Target, a Paenibacillus transglycosylase: MSNPQTTTCDAGCNQQFTVDQFTTERIGNGVDKIYFACTHCNHKYAAFYSDIGVRRLQAKIRRVQQKFANPHADHAKAARQETEIQQQIKERMDALRLKVEGEGGLNG

Starting nanobody, numbered sequentially along the chain: EVQLVESGGGLVQAGGSLRLSCAASGFTVSAYDMGWYRQAPGKQRVVVASISSGGNTNYPDSVKGRFTISRDNAKNTVYLQMNSLKPEDTAVYYCAKIGWGYPFIQDHWGQGTQVTVSS

Predicted starting complex, target first:
């Protein structure tokens, strides 16, 4: 159960609202948009974009992170692996956002 | 398992300084964007400093020039140096590992540390 978060609608009405759930929207080509909306003015905020490649990398990084609980694992190697995978996730999510929103400045 | 433990809060006179620490375990802080947030009674939790995995920092205007986020990768620890404190800075301060996407998606929070600035 997630804790609701309160924020200000900076790009819309400037009123405070609660973010208590995210909406997932399939937007084509295997891409999911995860967003929330201001409860007052319905201005939508894209939280992130995801696809199967992002989800596979997320599973991979969780396996690497489990090594920190194992005193026999090479923690320095695990930290380097984690850093590389996190960069890959960030790059892929950034590319998805740019593709959707860069083209989306035109696609609506 | 991911843990974030904040410390360094307390009572301080206006104009004073405090340094907050956030000790992390279960992940490598330098691999992620990290942030400091605060929540005053009856108010929303808001960001006051962030540091990207690449080392870039950002601050809202209300604290810019007074607060500095930094990290020590060898200690897996993030810091918030707070100078020129004002009564308006009174809040519980939280460290967060920022997840993917917009800064509202934090995977983990610490327990918070209270900062009280008296006039």
């Amino acid at each position: 159960m997630s804790n609701p978060q309160t924020t200000t609608c900076d790009a819309g009405c400037n009123q405070q609202f609660t973010v208590d759930q995210f909406t997932t929207e399939r937007i084509g080509n295997g891409v999911d948009k995860i967003y929330f909306a201001c409860t007052h003015c319905n201005h939508k905020y894209a939280a992130f974009y995801s696809d199967i490649g992002v989800r596979r990398l997320q599973a991979k990084i969780r396996r690497v992170q489990q090594k920190f609980a194992n005193p026999h694992a090479d923690h320095a190697k695990a930290a380097r692996q984690e850093t590389e995978i996190q960069q890959q996730i960030k790059e892929r999510m950034d590319a998805l956002r740019l593709k959707v929103e860069g083209e989306g400045g035109l696609n609506g | 398992e991911v843990q974030l433990v904040e410390s360094g809060g307390g009572l301080v006179q206006a104009g004073g300084s405090l340094r907050l620490s956030c000790a992390a375990s279960g992940f490598t802080v330098s691999a992620y964007d990290m942030g400091w947030y605060r929540q005053a009674p009856g108010k929303q939790r808001v960001v006051v400093a962030s540091i990207s995995s690449g080392g870039n920092t950002n601050y809202p205007d209300s604290v810019k020039g007074r607060f500095t986020i930094s990290r020590d990768n060898a200690k897996n620890t993030v810091y918030l140096q707070m100078n020129s404190l004002k009564p308006e800075d009174t809040a519980v301060y939280y460290c967060a590992k920022i997840g993917w996407g917009y800064p509202f998606i934090q995977d983990h929070w610490g327990q918070g540390t209270q900062v009280t600035v008296s006039s």

All structures and effects on binding described here were computed predictions, not measurements.

## Round 1: G26D + F104M

In the binder's CDR1, Gly26 grazed target Gln65 and Phe68. In CDR3, Phe104 lay against target Thr7 and Phe36 and hydrogen-bonded to Gln5 through its backbone. G26D + F104M was computed to be strongly unfavorable relative to the starting design, which remained the parent sequence. The variant had no reliable pose, and the effects of the two edits could not be separated.

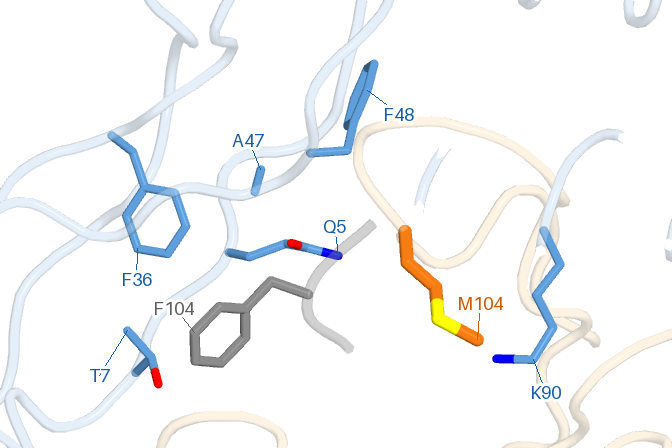
F104M overlaid on the parent pose, with the old side chain in gray, the new one in orange, and target residues including Gln5, Thr7 and Phe36 in blue. Only one of the repeated predictions is pictured each time, with dashes for its possible hydrogen bonds; the text counts only contacts that most of the models share.

## Round 2: G26L + T28H

This round paired another edit at binder Gly26 with one at Thr28, which rested on target Ala79 and hydrogen-bonded to Glu82 through both backbone and side chain. The pair underperformed the parent sequence in silico. Its contacts were uncertain, but losing either glycine's flexibility or threonine's hydroxyl may have unsettled CDR1.

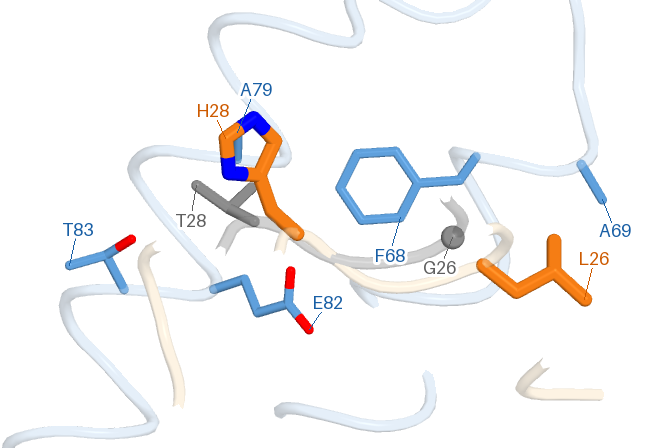
G26L + T28H with target Phe68, Ala79 and Glu82.

## Round 3: F104T

Binder Phe104, which contacted target Gln5, Thr7 and Phe36, was now changed alone. F104T underperformed by a wide margin in silico. No dependable pose emerged. A small, polar, beta-branched residue probably suited this version of CDR3 poorly, whether through lost packing or altered backbone preferences.

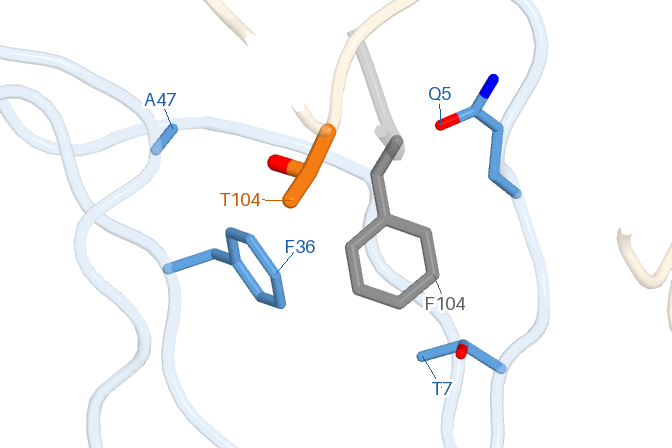
F104T overlaid on the parent pose, near target Gln5, Thr7 and Phe36.

## Round 4: W100Y + I105F

Binder Trp100 sat against the target's helical residues Gln58, Gln86, Ile89 and Met93, while Ile105 touched target Phe22 and Ala47. W100Y + I105F was computed to be favorable and became the parent sequence.

Tyr100 met target Phe48, Lys90, Met93 and Asp94, hydrogen-bonding to both the backbone and side chain of Asp94. Phe105 lay against target Phe22. The gain could have come from the new polar contacts, the pairing of aromatic rings, or both.

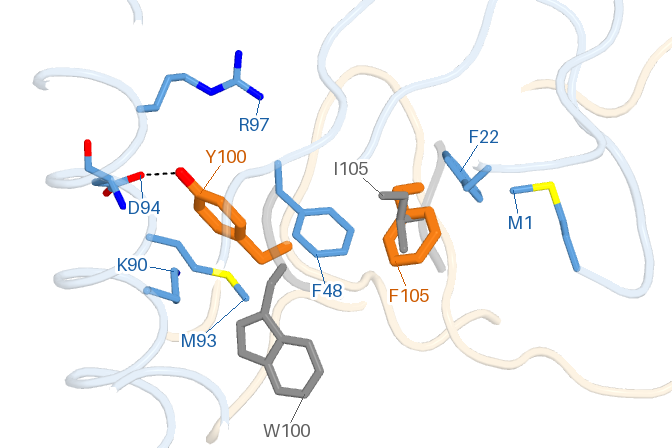
W100Y + I105F with target Phe22, Phe48, Met93 and Asp94.

## Round 5: S53Y

Ser53, in the binder's CDR2, made only glancing contact with target Lys90. Compared with the parent sequence, S53Y was computed to be unfavorable. The tyrosine reached target Gln87, so the edit added packing without any predicted benefit, and the contacts did not explain the decline.

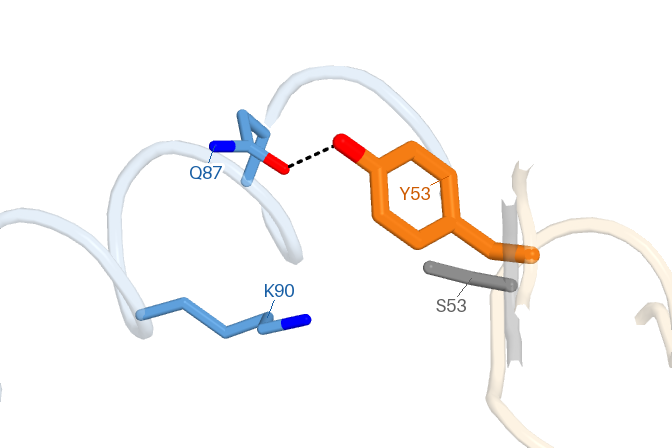
S53Y with target Gln87 and Lys90.

## Round 6: S53Q + Y102M

Binder Ser53 was edited again, together with Tyr102, which leaned on target Tyr45 and shared a backbone-to-backbone hydrogen bond with Ala47. In silico, the variant greatly underperformed the parent sequence. It could not be placed with confidence. The tyrosine ring may have helped hold CDR3 against the target strand, although S53Q could also have contributed.

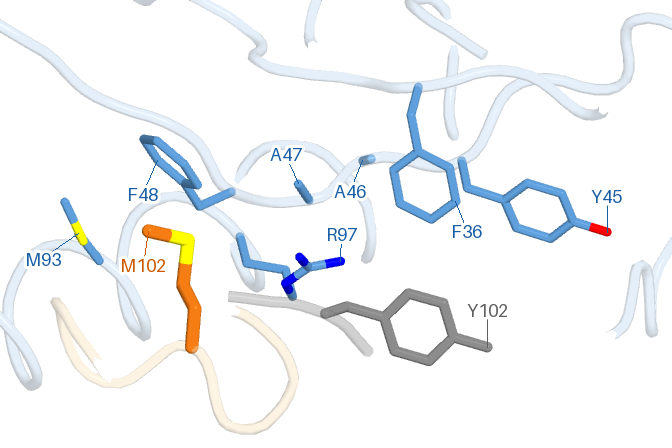
Y102M overlaid on the parent pose, near target Tyr45, Ala47 and Phe48.

## Round 7: T28F

T28F put an aromatic ring where the binder's threonine had touched target Ala79 and hydrogen-bonded to Glu82. The edit was computed to be highly unfavorable. With no trustworthy pose, the cause could only be inferred: phenylalanine was much bulkier and had no hydroxyl to offer the glutamate.

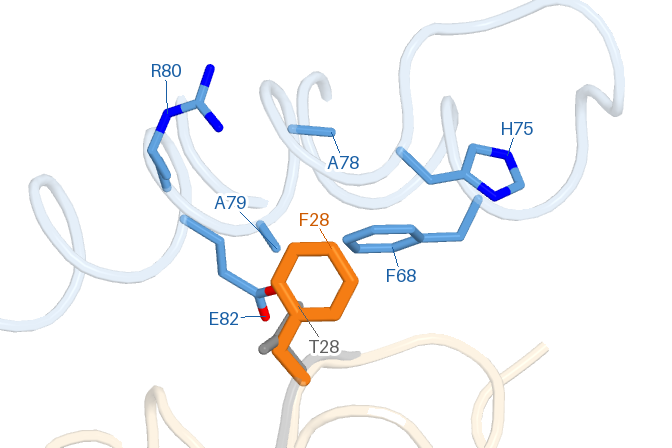
T28F overlaid on the parent pose, near target Phe68, Ala79 and Glu82.

## Round 8: Y100M

Binder Tyr100 contacted target Phe48, Lys90 and Met93 and hydrogen-bonded to Asp94. Y100M performed about level with the parent sequence in silico and was not carried forward. Methionine settled against target Ile89, Lys90 and Met93 without the bonds to Asp94. This suggested that those bonds were dispensable when a side chain supplied suitable hydrophobic contact with the helix.

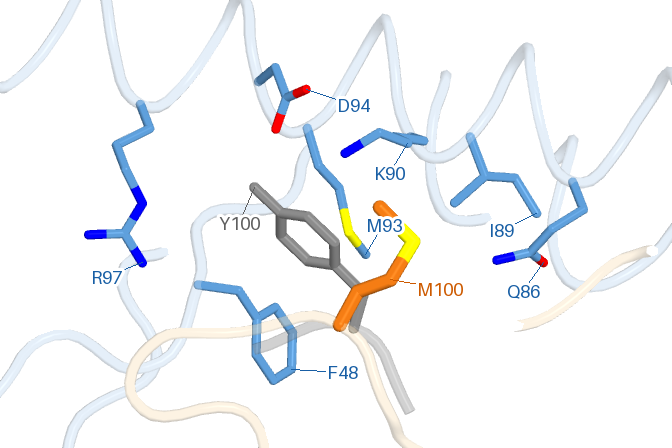
Y100M with target Ile89, Lys90, Met93 and Asp94.

## Round 9: Y32T + Y100Q

Binder Tyr32 hydrogen-bonded to target Gln65 and Glu82 and lay along Glu82 and Gln86, while Tyr100 occupied the patch around target Met93. Replacing both was computed to be very unfavorable. The new contacts could not be established. Threonine was probably too short to reach Tyr32's partners, and glutamine may have been too polar for the Met93 patch.

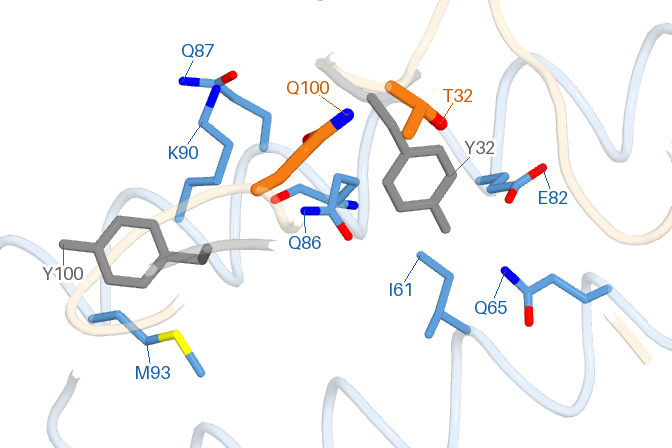
Y32T + Y100Q overlaid on the parent pose, near target Gln65, Glu82, Gln86 and Met93.

## Round 10: D33L + P103W

Asp33 of the binder just brushed target Lys90, and Pro103 rested on target Phe36. D33L + P103W underperformed heavily in silico, leaving no well-defined binding mode. Removing a negative charge near the lysine and replacing a rigid proline with a large indole were both plausible causes.

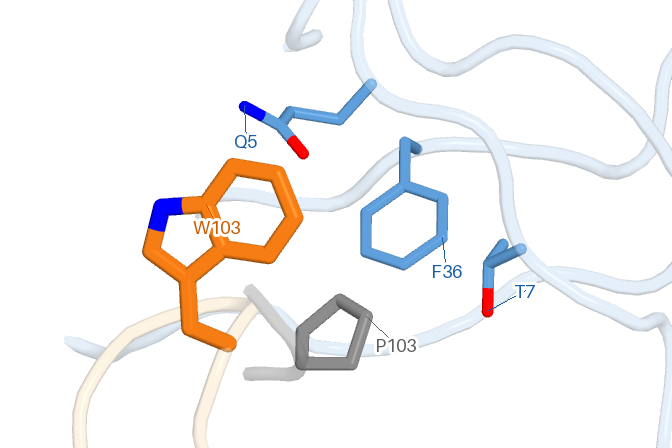
P103W with target Gln5, Thr7 and Phe36.

## Round 11: F27H

Binder Phe27 had only marginal contact with target Gln65, Phe68 and Glu82. F27H was computed to be strongly unfavorable. The resulting pose was uncertain, and such light contacts did not account for so large an effect. Phenylalanine may have supported the fold of CDR1 in a way that the more polar histidine could not.

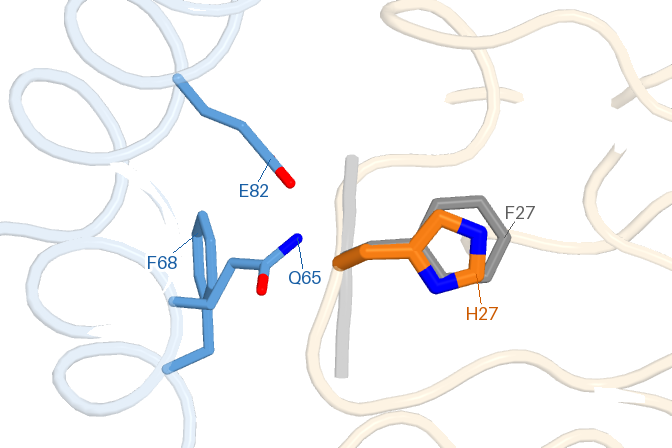
F27H with target Gln65, Phe68 and Glu82.

## Round 12: A31H

The methyl group of binder Ala31 sat against target Thr83. With A31H, the design underperformed the parent sequence by a large margin in silico. No reliable placement was found, possibly because an imidazole ring needed more room than was available beside the helix.

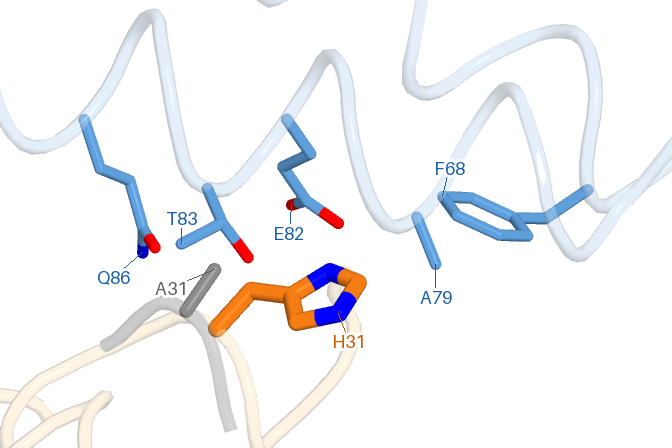
A31H with target Ala79, Glu82, Thr83 and Gln86.

## Round 13: Y32T + P103W

Two earlier edits were recombined, replacing binder Tyr32, the partner of target Gln65, Glu82 and Gln86, and binder Pro103, next to target Phe36. The combination was computed to be highly unfavorable, and its interface could not be modelled confidently. Loss of the tyrosine's hydrogen bonds would fit both this round and round 9, but neither edit was tested alone.

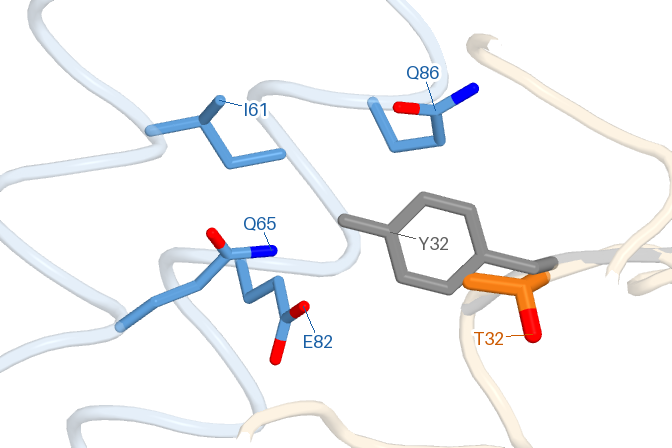
Y32T overlaid on the parent pose, near target Gln65, Glu82 and Gln86.

## Round 14: T28M

T28M placed a long, flexible side chain at the binder position facing target Ala79 and Glu82. It greatly underperformed in silico. Methionine kept the backbone hydrogen bond to target Glu82 and packed against Phe68, Ala79 and Glu82, but the side-chain hydrogen bond was gone. Together with the histidine and phenylalanine variants, this suggested that a compact hydroxyl-bearing residue mattered more here than extra packing.

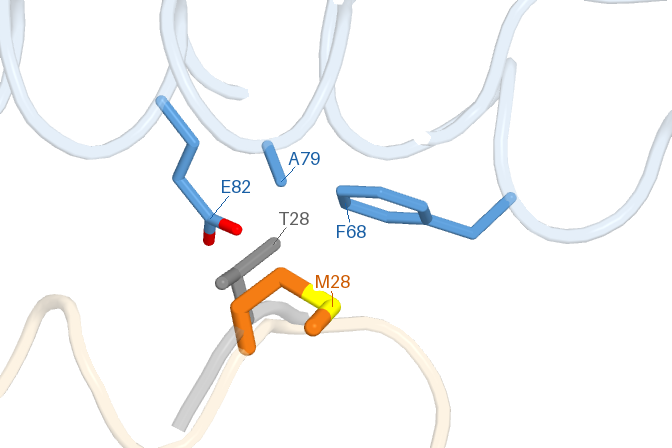
T28M with target Phe68, Ala79 and Glu82.

## Round 15: P103Y

Binder Pro103, which touched target Phe36, was edited on its own. P103Y outperformed the parent sequence in silico and was carried forward alongside W100Y + I105F.

Tyr103 spread across the target's strand residues Phe36, Tyr45 and Ala47. Its binder neighbor Tyr102 also gained packing against target Ala47, Tyr49 and Arg97. The ring probably covered this hydrophobic surface more fully, and removing proline may have let the loop settle differently. Tryptophan had been tried here only with other edits, so those rounds had not ruled out an aromatic residue.

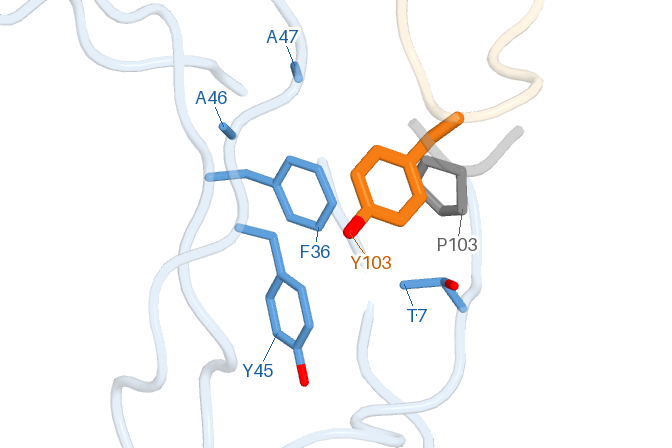
P103Y with target Phe36, Tyr45 and Ala47.

## Round 16: Y100W + F104G

In the updated parent sequence, binder Tyr100 packed only against target Met93, and Phe104 scarcely reached target Gln5. Y100W + F104G was computed to be favorable, and both edits were kept.

The restored Trp100 contacted target Gln58, Ile61, Gln86, Ile89 and Met93 and hydrogen-bonded to Gln86. Gly104 made no stable target contact, and the binder's framework residue Gln44 lost its contact with target Thr6. The larger ring may have filled the helical patch better, or glycine may have eased the loop's turn. Unlike in rounds 1 and 3, Phe104 had little contact left to lose, which could explain why its replacement was now tolerated.

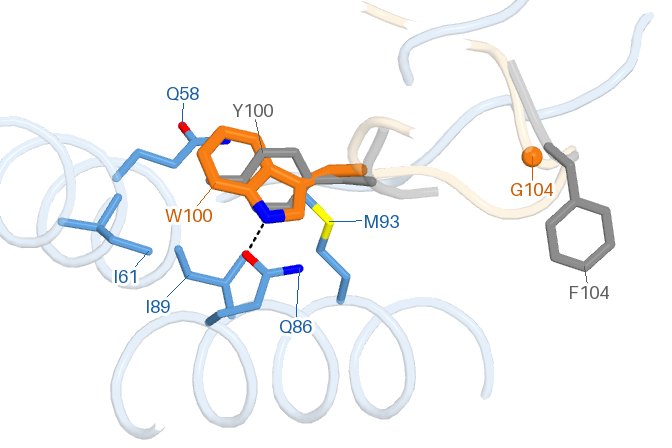
Y100W + F104G with target Gln58, Ile61, Gln86, Ile89 and Met93.

## Round 17: F27W + Y102R

Binder Phe27 still only skimmed target Gln65, Phe68 and Glu82. Tyr102 was by now nestled among target Ala47, Phe48, Tyr49, Met93 and Arg97, pairing its backbone with Ala47 and hydrogen-bonding to the backbones of Tyr49 and Met93. The double edit underperformed severely in silico and yielded no credible pose. Arginine probably could not reproduce the tyrosine's fit, though the larger ring at position 27 may also have disturbed CDR1.

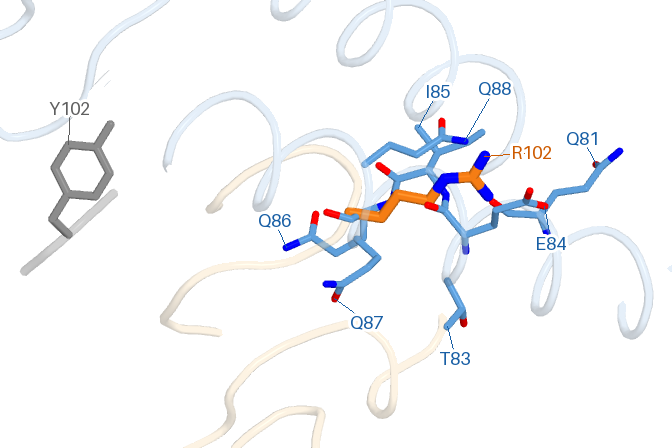
Y102R overlaid on the parent pose, with target Thr83, Gln86 and Gln87 among the residues drawn.

## Round 18: Y102L + Y103I

Aliphatic residues replaced both binder Tyr102, which bridged the target's strand and helix, and Tyr103, which covered target Phe36, Tyr45 and Ala47. This was computed to be very unfavorable. Leu102 barely reached target Ala47, and Ile103 had no persistent contact. Hydrophobicity alone appeared insufficient for this pair, which likely depended on the reach of the rings or on Tyr102's hydroxyl.

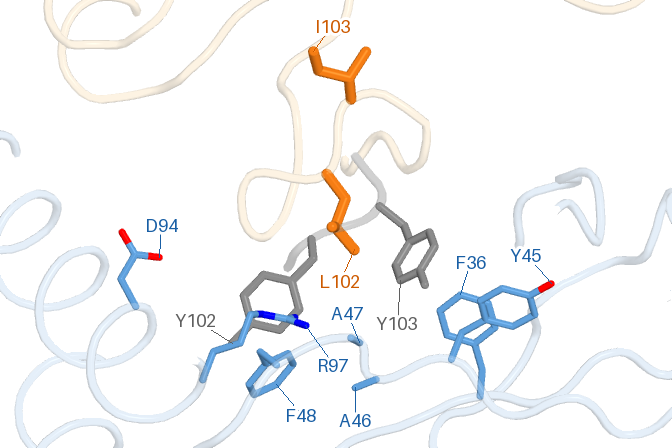
Y102L + Y103I with target Phe36, Tyr45, Ala47 and Arg97.

## Round 19: Y103P + Q106P

Prolines were introduced at binder Tyr103, which lay on target Phe36, Tyr45 and Ala47, and at Gln106, whose backbone hydrogen-bonded to target Gln5. The variant underperformed the parent sequence by a wide margin in silico. Its pose was unresolved. Y103P presumably gave up the packing gained in round 15, while a rigid proline at 106, lacking an amide hydrogen, may have disrupted the backbone contact.

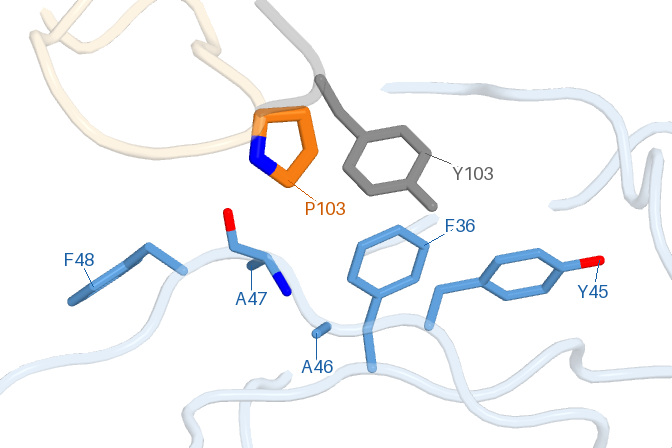
Y103P overlaid on the parent pose, near target Phe36, Tyr45 and Ala47.

## Final design

The best design overall came from round 16: EVQLVESGGGLVQAGGSLRLSCAASGFTVSAYDMGWYRQAPGKQRVVVASISSGGNTNYPDSVKGRFTISRDNAKNTVYLQMNSLKPEDTAVYYCAKIGWGYYGFQDHWGQGTQVTVSS

It differed from the starting nanobody by P103Y + F104G + I105F, with position 100 having returned to tryptophan. It far outperformed the start in silico, and its interface was predicted with confidence.

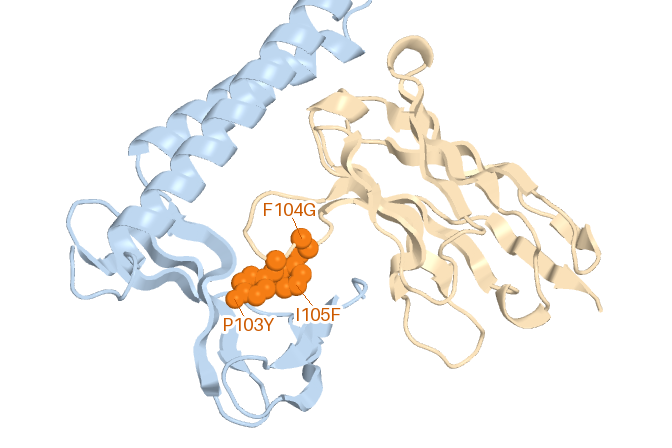
The whole final complex, with the target in pale blue, the binder in pale orange and the side chains that differ from the start as orange spheres.

## What the predictions favored

Against the target's helices, the predictions favored a binder CDR1 with a small hydroxyl-bearing residue at 28 for target Glu82, alanine at 31 beside target Thr83, and tyrosine at 32 for target Gln65, Glu82 and Gln86. Binder position 100 suited a large, mostly hydrophobic side chain near target Met93. Tyrosine and methionine were comparable there, and the best design carried tryptophan.

Against the target's strands, they favored aromatic residues in CDR3. Binder Tyr102 paired with the backbone of target Ala47 and reached across to Met93 and Arg97, Tyr103 covered target Phe36, Tyr45 and Ala47, and Phe105 met target Gln5, Val19, Phe22 and Phe36. The backbone of binder Gln106 held target Gln5. Glycine fitted at 104 in the company of Trp100, Tyr103 and Phe105, whereas threonine there was strongly disfavored in the starting loop.

Single edits argued against bulky residues at binder positions 28 and 31, histidine at 27 and tyrosine at 53. Paired edits argued, less directly, against replacing the tyrosines at 32, 102 and 103 or putting proline at 106. Extra packing alone did not ensure better predicted binding, particularly when it cost the side-chain hydrogen bond to target Glu82.